Scientist: Our target is the winged helix DNA-binding domain-containing protein from Actinomycetes. The site is awkward: small, greasy side chains next to an aromatic ring, with acids at one edge and an arginine at the other. How does a three-helix minibinder satisfy both the grease and the charge?

Colleague: By matching each side chain to its own patch. Keep in mind that the structures and the outcomes here are both computed by a prediction model; no experiment has tested them, so whether any design really binds is unknown.

Scientist: These are the sequences I have.
Target sequence: MTARVGNAEDGIVQGKGSQGEHPRFALEPTLSHPVRFSIVAALAAVESLPFGDLRDELAVSDSVLSKQIAELETGGLVRAAKSFVGKRPRTTLSLTADGLRRWKRHLEAMRAIVGDA
Starting binder: SEEEEFKKQMEIFKEESKEDPIVAELYDILEKFLKKNPGLSPEEKQIVLFQYFMAALVIVRIKRRQEKQ

Computed backbone of the complex, before any changes:
């Protein structure tokens, strides 16, 4: 959680359509997709993992997972790093710092919607 | 039946929630959502459950895989 000070900045609506007034407006639109939700949730829980391991546990094809990872990379939530384990090339997936913050914000919004507030 | 399947999956989810704090949070959110929406059809309940339960199973299975390494 951001240690953001709860002063005038938190209570100020800077314009029409501000996302800070209603919990639903703090949801991440890209995480409404079930596969992308599962990817980001997993990466939040274990910090990083090989592409193949995630593919296998999601039970999706390479092409399906590659497409969803590309969406998440374009959105700035996920980083794909290429490396080697021994002589085998490996793609390792992790959340960016921004991705982790947006995941936590998304969960906070979900909790507010179901009645924590 | 769809109702029996839903209950079985909710029990599995509840047990899995003991293994990871994110899984626990997802279970709590889902449980509260269902309590606020008692009129959902069995099909609607399955759709909502699938979204959260899929994520929970992936987390648990990934963690178990990593424990073996």
């Amino acid at each position: 959680m951001t240690a953001r000070v709860g002063n005038a900045e938190d209570g100020i609506v800077q314009g029409k359509g501000s996302q800070g007034e209603h919990p639903r407006f703090a949801l991440e639109p890209t995480l409404s997709h079930p596969v992308r939700f599962s990817i980001v949730a997993a990466l939040a829980a274990v910090e990083s993992l090989p592409f193949g391991d995630l593919r296998d546990e999601l039970a999706v094809s390479d092409s399906v997972l590659s497409k969803q990872i590309a969406e998440l990379e374009t959105g700035g939530l996920v980083r794909a790093a290429k490396s080697f384990v021994g002589k085998r090339p490996r793609t390792t997936l992790s959340l960016t710092a921004d991705g982790l913050r947006r995941w936590k914000r998304h969960l906070e919004a979900m909790r507010a919607i179901v009645g924590d507030a | 039946s769809e109702e029996e399947e839903f209950k079985k999956q909710m029990e599995i989810f509840k047990e899995e929630s003991k293994e990871d704090p994110i899984v626990a949070e997802l279970y709590d959110i889902l449980e509260k959502f269902l309590k606020k929406n008692p009129g959902l059809s069995p099909e609607e309940k399955q759709i909502v459950l699938f979204q959260y339960f899929m994520a929970a199973l992936v987390i648990v299975r990934i963690k178990r895989r990593q424990e073996k390494q």

Colleague: In the starting model, binder helices 2 and 3 make the contacts. Helix 2 runs along the target's Leu107 to Asp116 stretch, with Ile22 and Leu26 reaching Ala45 and Phe37. Helix 3 crosses Phe37, Ala41 and Ala45 towards the acids Asp53 and Glu57. This design is the first parent.

Scientist: Take three swaps on helix 3: alanine 55 to valine, isoleucine 62 to leucine, lysine 63 to arginine. Ala55 touches the target's Phe37 and Ser38, Ile62 sits among Val46, Leu49, Asp53 and Glu57, and Lys63 lies on Ala45 and Val46. True or false: they strengthen binding?

Colleague: False; predicted binding gets much weaker, and the parent stays. The model can't settle this candidate on the site, so there are no new contacts to read. Extra bulk at Ala55 may crowd Phe37, but the three swaps can't be separated.

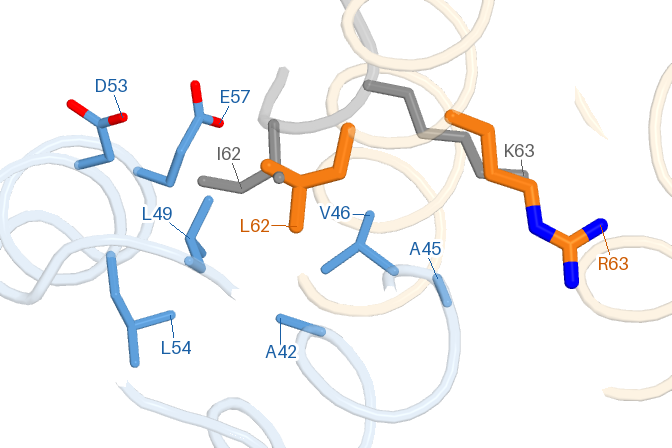
Isoleucine 62 to leucine and lysine 63 to arginine near the target's Val46, Leu49 and Glu57, with old side chains gray, new ones orange and target residues blue. The close-ups each come from a single predicted structure, whose polar contacts are dashed; the discussion ignores those that don't recur across predictions.

Scientist: Next, leucine 26 to glutamine, valine 58 to isoleucine and arginine 65 to asparagine. Leu26 covers Phe37, Val58 touches Glu57 and Leu58, and Arg65 forms salt bridges with Asp53 and Glu57. Does this cost us anything?

Colleague: Yes, a large predicted loss, so the parent is kept. Again the binder has no trustworthy placement. Asparagine carries no charge to answer the two acids, which probably hurts, though the other swaps may share the blame.

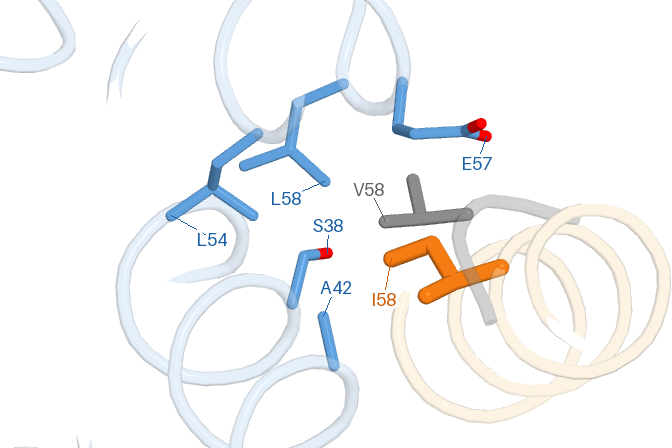
Valine 58 to isoleucine beside the target's Ala42, Glu57 and Leu58.

Scientist: Now tyrosine 52 to leucine, methionine 54 to asparagine and alanine 55 to leucine. Tyr52 rests on Phe37 and Met110, Met54 only grazes Ser38, and Ala55 touches Phe37 and Ser38. Gain or loss, in your view?

Colleague: Seemingly a loss, and a large one by prediction; the parent is unchanged. No dependable contacts emerge. Leucine lacks the aromatic ring that Tyr52 offers Phe37, a plausible but unisolated cause.

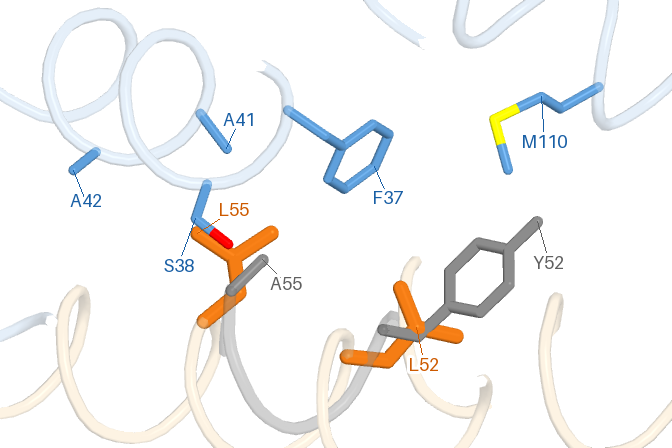
Tyrosine 52 to leucine and alanine 55 to leucine near the target's Phe37, Ser38 and Met110.

Scientist: What about leucine 26 to phenylalanine, isoleucine 29 to tyrosine and arginine 61 to tyrosine? Leu26 covers Phe37, Ile29 nestles against Met110, Arg111 and Val114, and Arg61 lies on Glu57. True or false: binding improves?

Colleague: False; the model predicts far weaker binding, and the parent remains. It offers no reliable position for the new side chains. Larger rings on helix 2 may not fit where Leu26 and Ile29 did, but nothing here tests them singly.

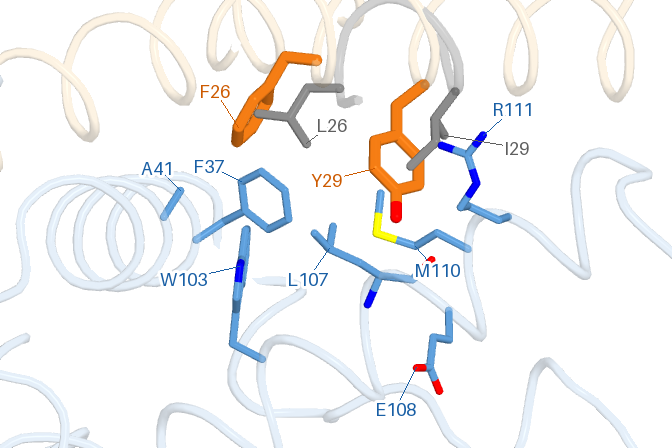
Leucine 26 to phenylalanine and isoleucine 29 to tyrosine, the variant laid onto the earlier design's pose, near the target's Phe37, Leu107 and Met110.

Scientist: Then glutamate 25 to aspartate, lysine 36 to leucine and isoleucine 62 to histidine. Glu25 touches Leu107 and pairs with Arg111, Lys36 lies on Val114, and Ile62 sits among Val46, Leu49, Asp53 and Glu57. Any cost?

Colleague: Yes, predicted binding drops sharply; same parent. The complex is too uncertain to give new contacts. Histidine is more polar than isoleucine, a likely poor match for Val46 and Leu49, though it is one swap of three.

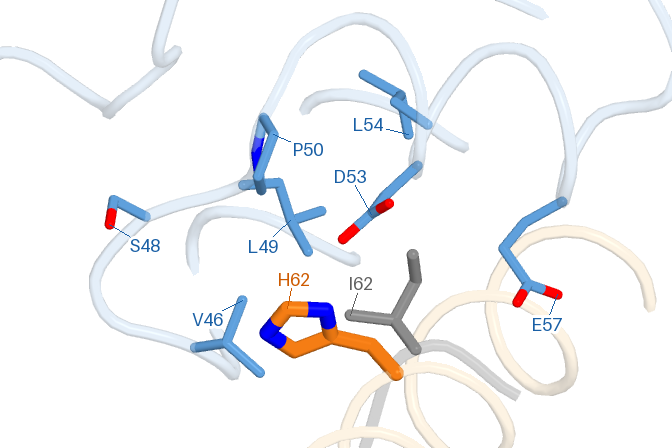
Isoleucine 62 to histidine near the target's Val46, Leu49, Asp53 and Glu57.

Scientist: Suppose glutamate 25 becomes leucine, lysine 36 becomes phenylalanine and valine 58 becomes threonine. The old residues touch Leu107 and Arg111, Val114, and Glu57 and Leu58 in turn. Gain or loss?

Colleague: Seemingly a large loss, as predicted, so the parent holds. This candidate does get a readable interface. Leu25 still touches Leu107 and Arg111 but without the salt bridge, Phe36 moves to Gly115 and Ala117, and Thr58 keeps only Leu58. Elsewhere, Lys32 loses its salt bridge with Asp116, Tyr52 leaves Phe37 and Ile62 leaves Asp53. Losing the negative charge opposite Arg111 is one likely contributor.

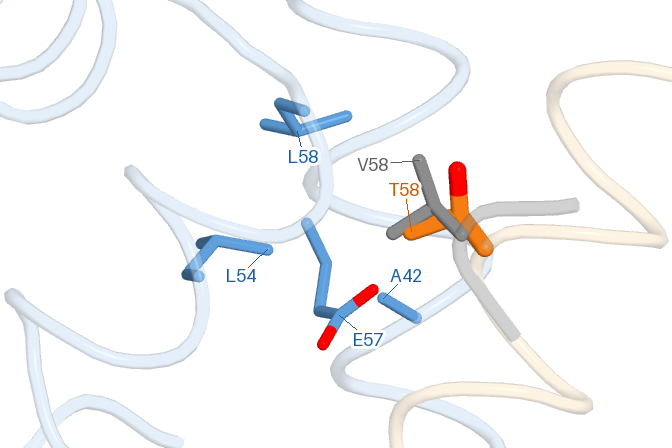
Valine 58 to threonine beside the target's Ala42, Glu57 and Leu58.

Scientist: Leucine 26 to valine, aspartate 28 to tryptophan, glutamine 51 to isoleucine. Leu26 covers Phe37, Asp28 has no lasting contact, and Gln51 brushes Leu31, Ser32 and Phe37. True or false: that strengthens binding?

Colleague: False; it is predicted to weaken it greatly, and the parent stays. The model finds no stable arrangement, and the old contacts don't explain which swap does the damage.

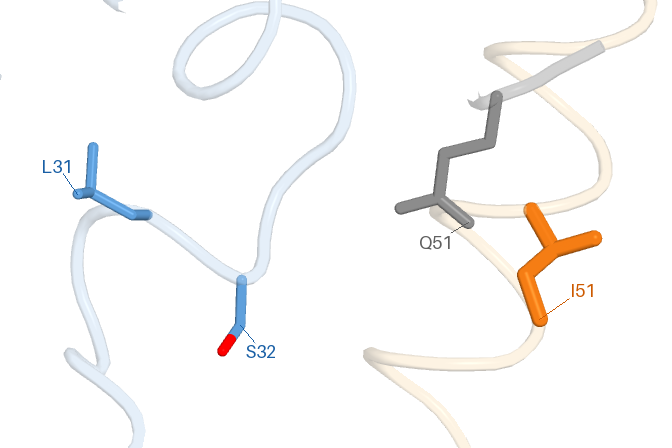
Glutamine 51 to isoleucine beside the target's Leu31 and Ser32.

Scientist: Leucine 26 to valine again, now with phenylalanine 33 to threonine and lysine 63 to tryptophan. Phe33 lies on Val114, and Lys63 on Ala45 and Val46. Does it cost us?

Colleague: Yes, heavily, by prediction; we keep the parent. The new contacts can't be trusted. Threonine gives Val114 a smaller, more polar partner than phenylalanine, which may matter, but the swaps are entangled.

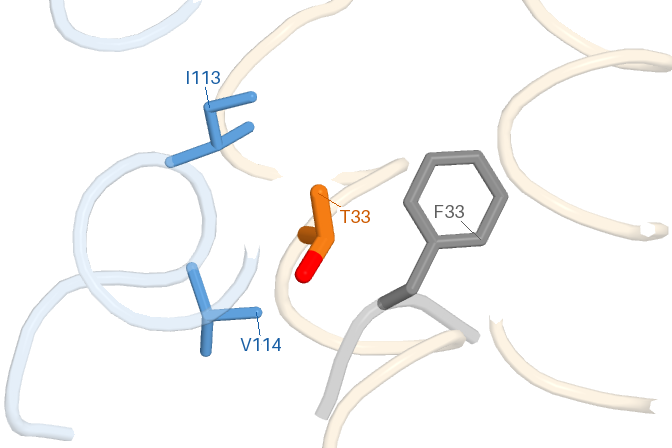
Phenylalanine 33 to threonine near the target's Ile113 and Val114.

Scientist: Phenylalanine 33 to leucine, methionine 54 to isoleucine, alanine 55 to glutamate? Phe33 touches Val114, Met54 grazes Ser38, and Ala55 meets Phe37 and Ser38.

Colleague: Seemingly a loss, predicted to be large, and the parent survives. The model can't place this candidate either. A charged glutamate facing Phe37 is the likeliest problem, by inference only.

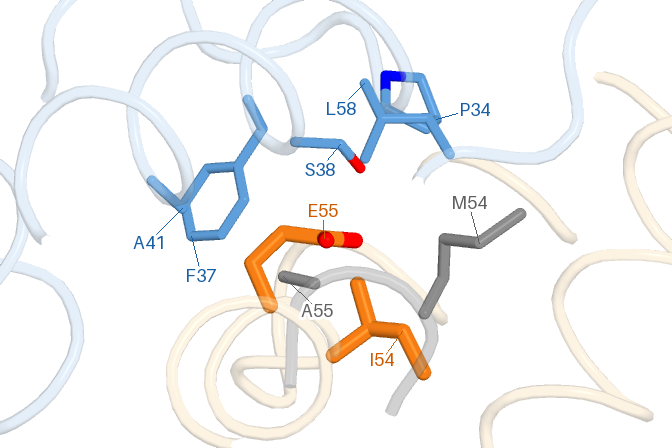
Methionine 54 to isoleucine and alanine 55 to glutamate near the target's Phe37, Ser38 and Ala41.

Scientist: Leucine 26 to phenylalanine, tyrosine 52 to arginine, methionine 54 to tyrosine. Leu26 covers Phe37, Tyr52 spans Phe37 and Met110, and Met54 grazes Ser38. True or false: binding improves?

Colleague: False; a large predicted loss, with no change of parent and no contacts worth reading. Arginine puts charge where an aromatic ring met greasy neighbours, which probably hurts, with the usual doubt about its companions.

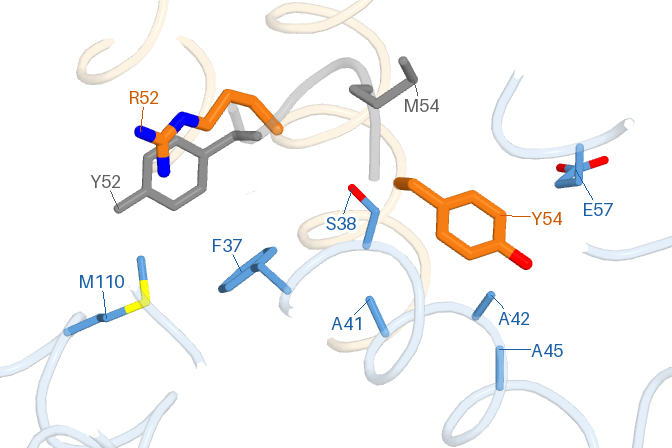
Tyrosine 52 to arginine and methionine 54 to tyrosine near the target's Phe37, Ser38 and Met110.

Scientist: Isoleucine 29 to lysine, methionine 54 to leucine, glutamine 66 to alanine. Ile29 touches Met110, Arg111 and Val114; Met54 grazes Ser38; Gln66 lies on Val46 and hydrogen-bonds to the backbone of Ser48. Any cost?

Colleague: Yes, predicted binding falls a long way, and the parent is retained. The binder's placement is unresolved. Lysine brings a positive charge close to Arg111, a reasonable suspect, but alanine 66 also gives up a hydrogen bond.

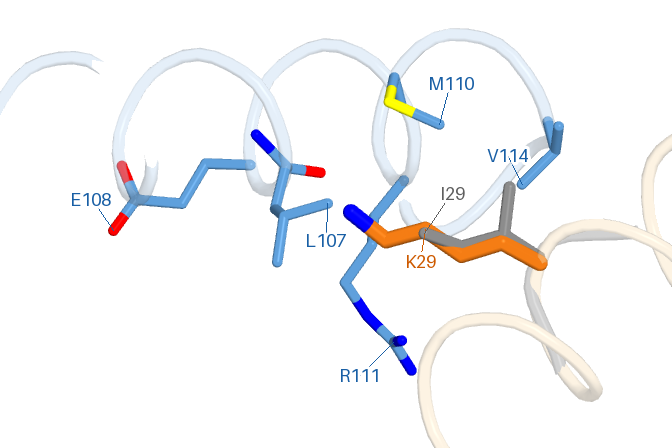
Isoleucine 29 to lysine, the variant laid onto the earlier design's pose, near the target's Met110, Arg111 and Val114.

Scientist: Lysine 36 to tyrosine, glutamine 51 to tyrosine, isoleucine 62 to leucine. Lys36 lies on Val114, Gln51 brushes Leu31, Ser32 and Phe37, and Ile62 has its pocket of Val46, Leu49, Asp53 and Glu57. Gain or loss?

Colleague: Seemingly a loss, again large in the predictions, so the parent carries on. No credible interface forms. Nothing in the contacts singles out a culprit.

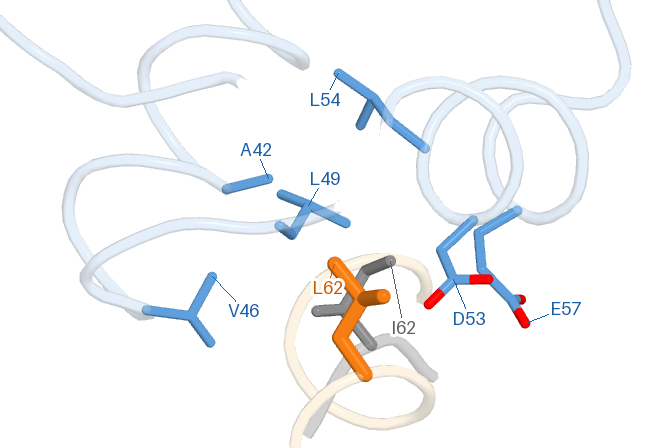
Isoleucine 62 to leucine near the target's Val46, Leu49, Asp53 and Glu57.

Scientist: Isoleucine 22 to valine, glutamate 25 to glutamine, isoleucine 59 to valine look gentle. Ile22 touches Ala44 and Ala45, Glu25 touches Leu107 and pairs with Arg111, and Ile59 lies on Ala41 and Ala45. True or false: they help?

Colleague: False; predicted binding is much weaker, and the parent stands. Yet the greasy contacts persist: Val22 even adds Ala41, Val59 keeps both alanines, and Ile29 gains Leu107. Gln25 keeps Leu107 but has no charge for Arg111, and Lys32 loses its salt bridge with Asp116. The missing charge at 25 is a fair suspect, not a proven one.

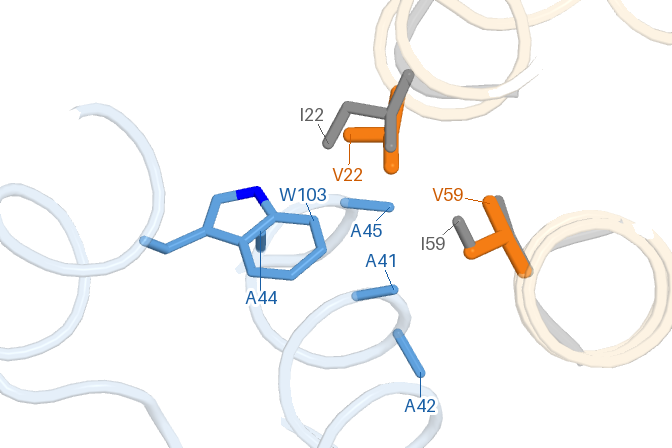
Isoleucine 22 to valine and isoleucine 59 to valine near the target's Ala41, Ala44 and Ala45.

Scientist: Isoleucine 29 to leucine, lysine 32 to leucine, glutamine 66 to serine. Ile29 touches Met110, Arg111 and Val114; Lys32 touches Val114 and pairs with Asp116; Gln66 holds Val46 and the Ser48 backbone. Does that cost us?

Colleague: Yes, a large loss is predicted; the parent is untouched. Leu29 drops Val114, Leu32 keeps Val114 but not the salt bridge, and Ser66 has no lasting contact. Ile59 gains Ala42, while Tyr52 loses Phe37 and Ile62 loses Asp53. Serine is probably too small to replace glutamine, though it isn't tested alone.

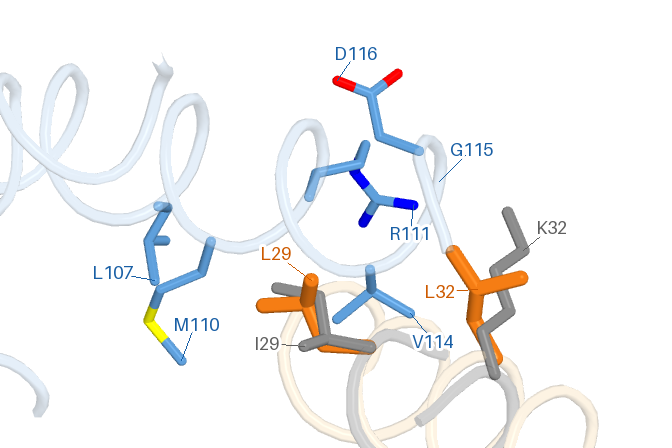
Isoleucine 29 to leucine and lysine 32 to leucine near the target's Met110, Arg111, Val114 and Asp116.

Scientist: Aspartate 28 to glutamate, glutamine 51 to threonine, isoleucine 62 to valine. Asp28 has no lasting contact, Gln51 brushes Leu31, Ser32 and Phe37, and Ile62 touches Val46, Leu49, Asp53 and Glu57. Gain or loss, in your view?

Colleague: Seemingly a gain: predicted binding is plainly better, and this candidate becomes the parent. Thr51 now rests on Phe37, Val62 keeps Leu49 and Glu57, and Glu28 stays out of contact. Leu26 adds Trp103, while Tyr52 gives up Met110. Threonine's firmer contact with Phe37 may help, but the three arrive together.

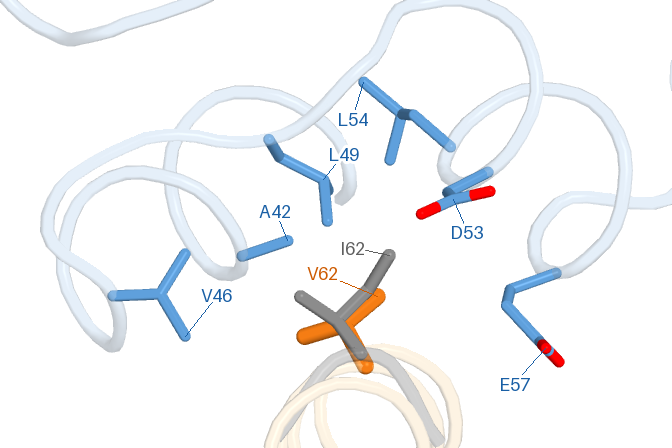
Isoleucine 62 to valine near the target's Val46, Leu49, Asp53 and Glu57.

Scientist: On that new parent, glutamate 2 to leucine, glutamate 11 to arginine, glutamine 66 to leucine. The first two, on helix 1, don't touch the target; Gln66 holds Val46 and the Ser48 backbone. True or false: binding is strengthened?

Colleague: False; predicted binding is essentially unchanged, so the parent isn't replaced. Leu66 touches Val46 and Leu49, Ile29 gains Val114, Tyr52 regains Met110 and Arg65 pairs with Asp56. Against that, Leu26 loses Trp103, Lys32 its salt bridge and Lys36 Val114. Leucine's greasy contact may offset the lost hydrogen bond.

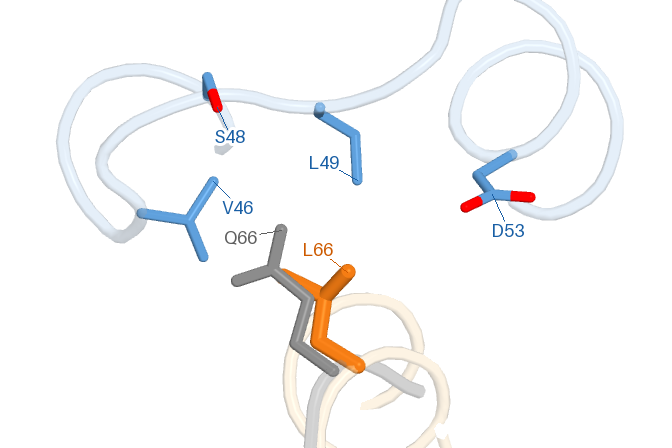
Glutamine 66 to leucine near the target's Val46, Ser48 and Leu49.

Scientist: Glutamate 25 to histidine, phenylalanine 33 to glutamine, lysine 36 to phenylalanine. Glu25 pairs with Arg111 and touches Leu107, Phe33 lies on Val114, and Lys36 touches Val114 and hydrogen-bonds to the backbone of Ile113. Any cost?

Colleague: Yes, a large one is predicted, and the parent remains. The model loses confidence in the whole placement. Histidine can't supply glutamate's negative charge to Arg111, one likely factor among three changes.

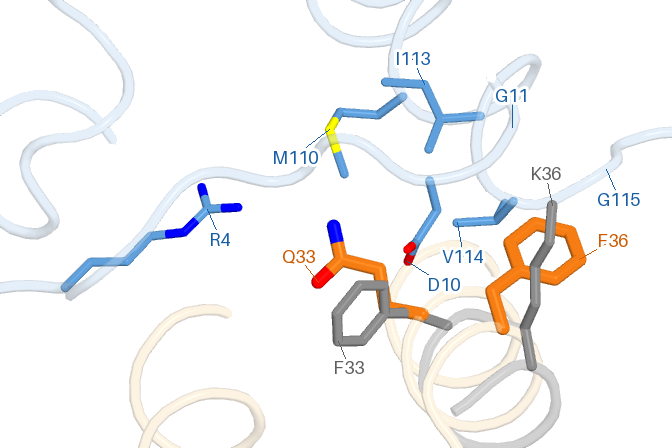
Phenylalanine 33 to glutamine and lysine 36 to phenylalanine, the variant laid onto the earlier design's pose, near the target's Ile113, Val114 and Gly115.

Scientist: Isoleucine 22 to leucine, proline 38 to alanine, methionine 54 to asparagine. Ile22 touches Ala44 and Ala45, Pro38 is in a loop away from the target, and Met54 grazes Ser38. Gain or loss?

Colleague: Seemingly a gain, a plain one by prediction, and this becomes the parent. Leu22 touches only Ala45, Ala38 remains out of contact and Asn54 still just grazes Ser38. Val62 gains Ala42, but Lys32 loses its salt bridge with Asp116. These modest shifts don't really explain the improvement.

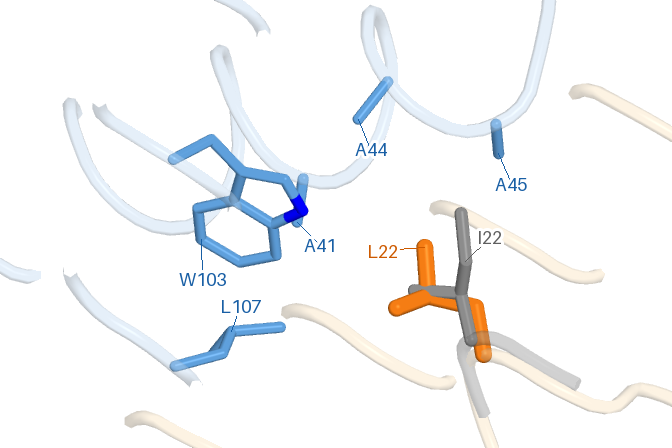
Isoleucine 22 to leucine near the target's Ala41, Ala44 and Ala45.

Scientist: On this parent, valine 58 to alanine, arginine 64 to lysine, glutamine 66 to leucine. Val58 touches Glu57 and Leu58, Arg64 touches nothing lasting, and Gln66 holds Val46, Leu49 and the Ser48 backbone. True or false: binding improves?

Colleague: False; the prediction is about level, so the parent is kept. Ala58 only grazes Ser38, Ala42 and Leu58, Lys64 stays clear, and Leu66 keeps Val46 and Leu49. Arg65 now also touches Glu57, while Ala55 loses Ser38. Small losses and gains may cancel.

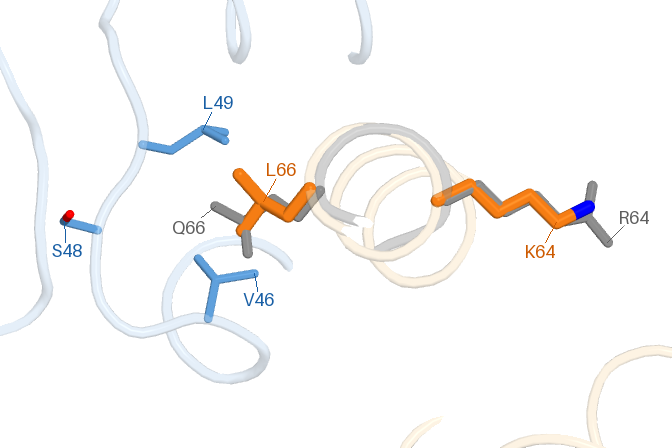
Arginine 64 to lysine and glutamine 66 to leucine near the target's Val46, Ser48 and Leu49.

Scientist: So which design ends up on top?

Colleague: The parent we just kept, with leucine 22, glutamate 28, alanine 38, threonine 51, asparagine 54 and valine 62. It is predicted to bind far better than the starting design, with a confident modelled interface.
Final binder: SEEEEFKKQMEIFKEESKEDPLVAELYEILEKFLKKNAGLSPEEKQIVLFTYFNAALVIVRVKRRQEKQ

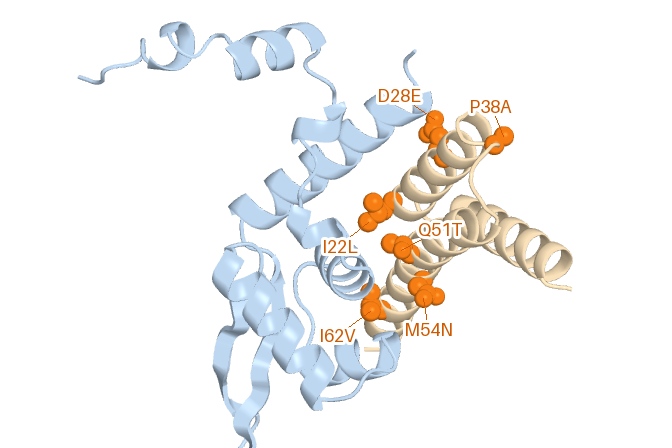
The whole final complex, with the target pale blue, the binder pale orange and the side chains that differ from the start shown as orange spheres.

Scientist: What does this target want from a binder?

Colleague: On helix 2, the predictions favor greasy Leu26 and Ile29 against Phe37, Trp103, Leu107 and Met110, with Phe33 on Val114. They also favor Glu25 facing Arg111: every candidate that changes it does much worse, always alongside other swaps. Lys36 is best kept too, since the aromatic and leucine replacements all sit in losing sets. The Lys32 salt bridge looks dispensable, because the best design lacks it.

On helix 3, keep an aromatic at 52 and a small residue at 55, both near Phe37. Keep Arg65 for Asp53 and Glu57. Valine at 62 and threonine at 51 come with a gain, as does leucine at 22, but none is proven alone. Position 66 accepts glutamine or leucine, while alanine and serine appear only in losing sets. Position 58 seems to tolerate alanine.

Scientist: And what should a designer avoid?

Colleague: Charge or extra bulk against Phe37, polar residues in the greasy patches, and uncharged replacements opposite Arg111 or the acids. Treat these as leanings: nearly every lesson comes from swaps made together, and all of it is prediction.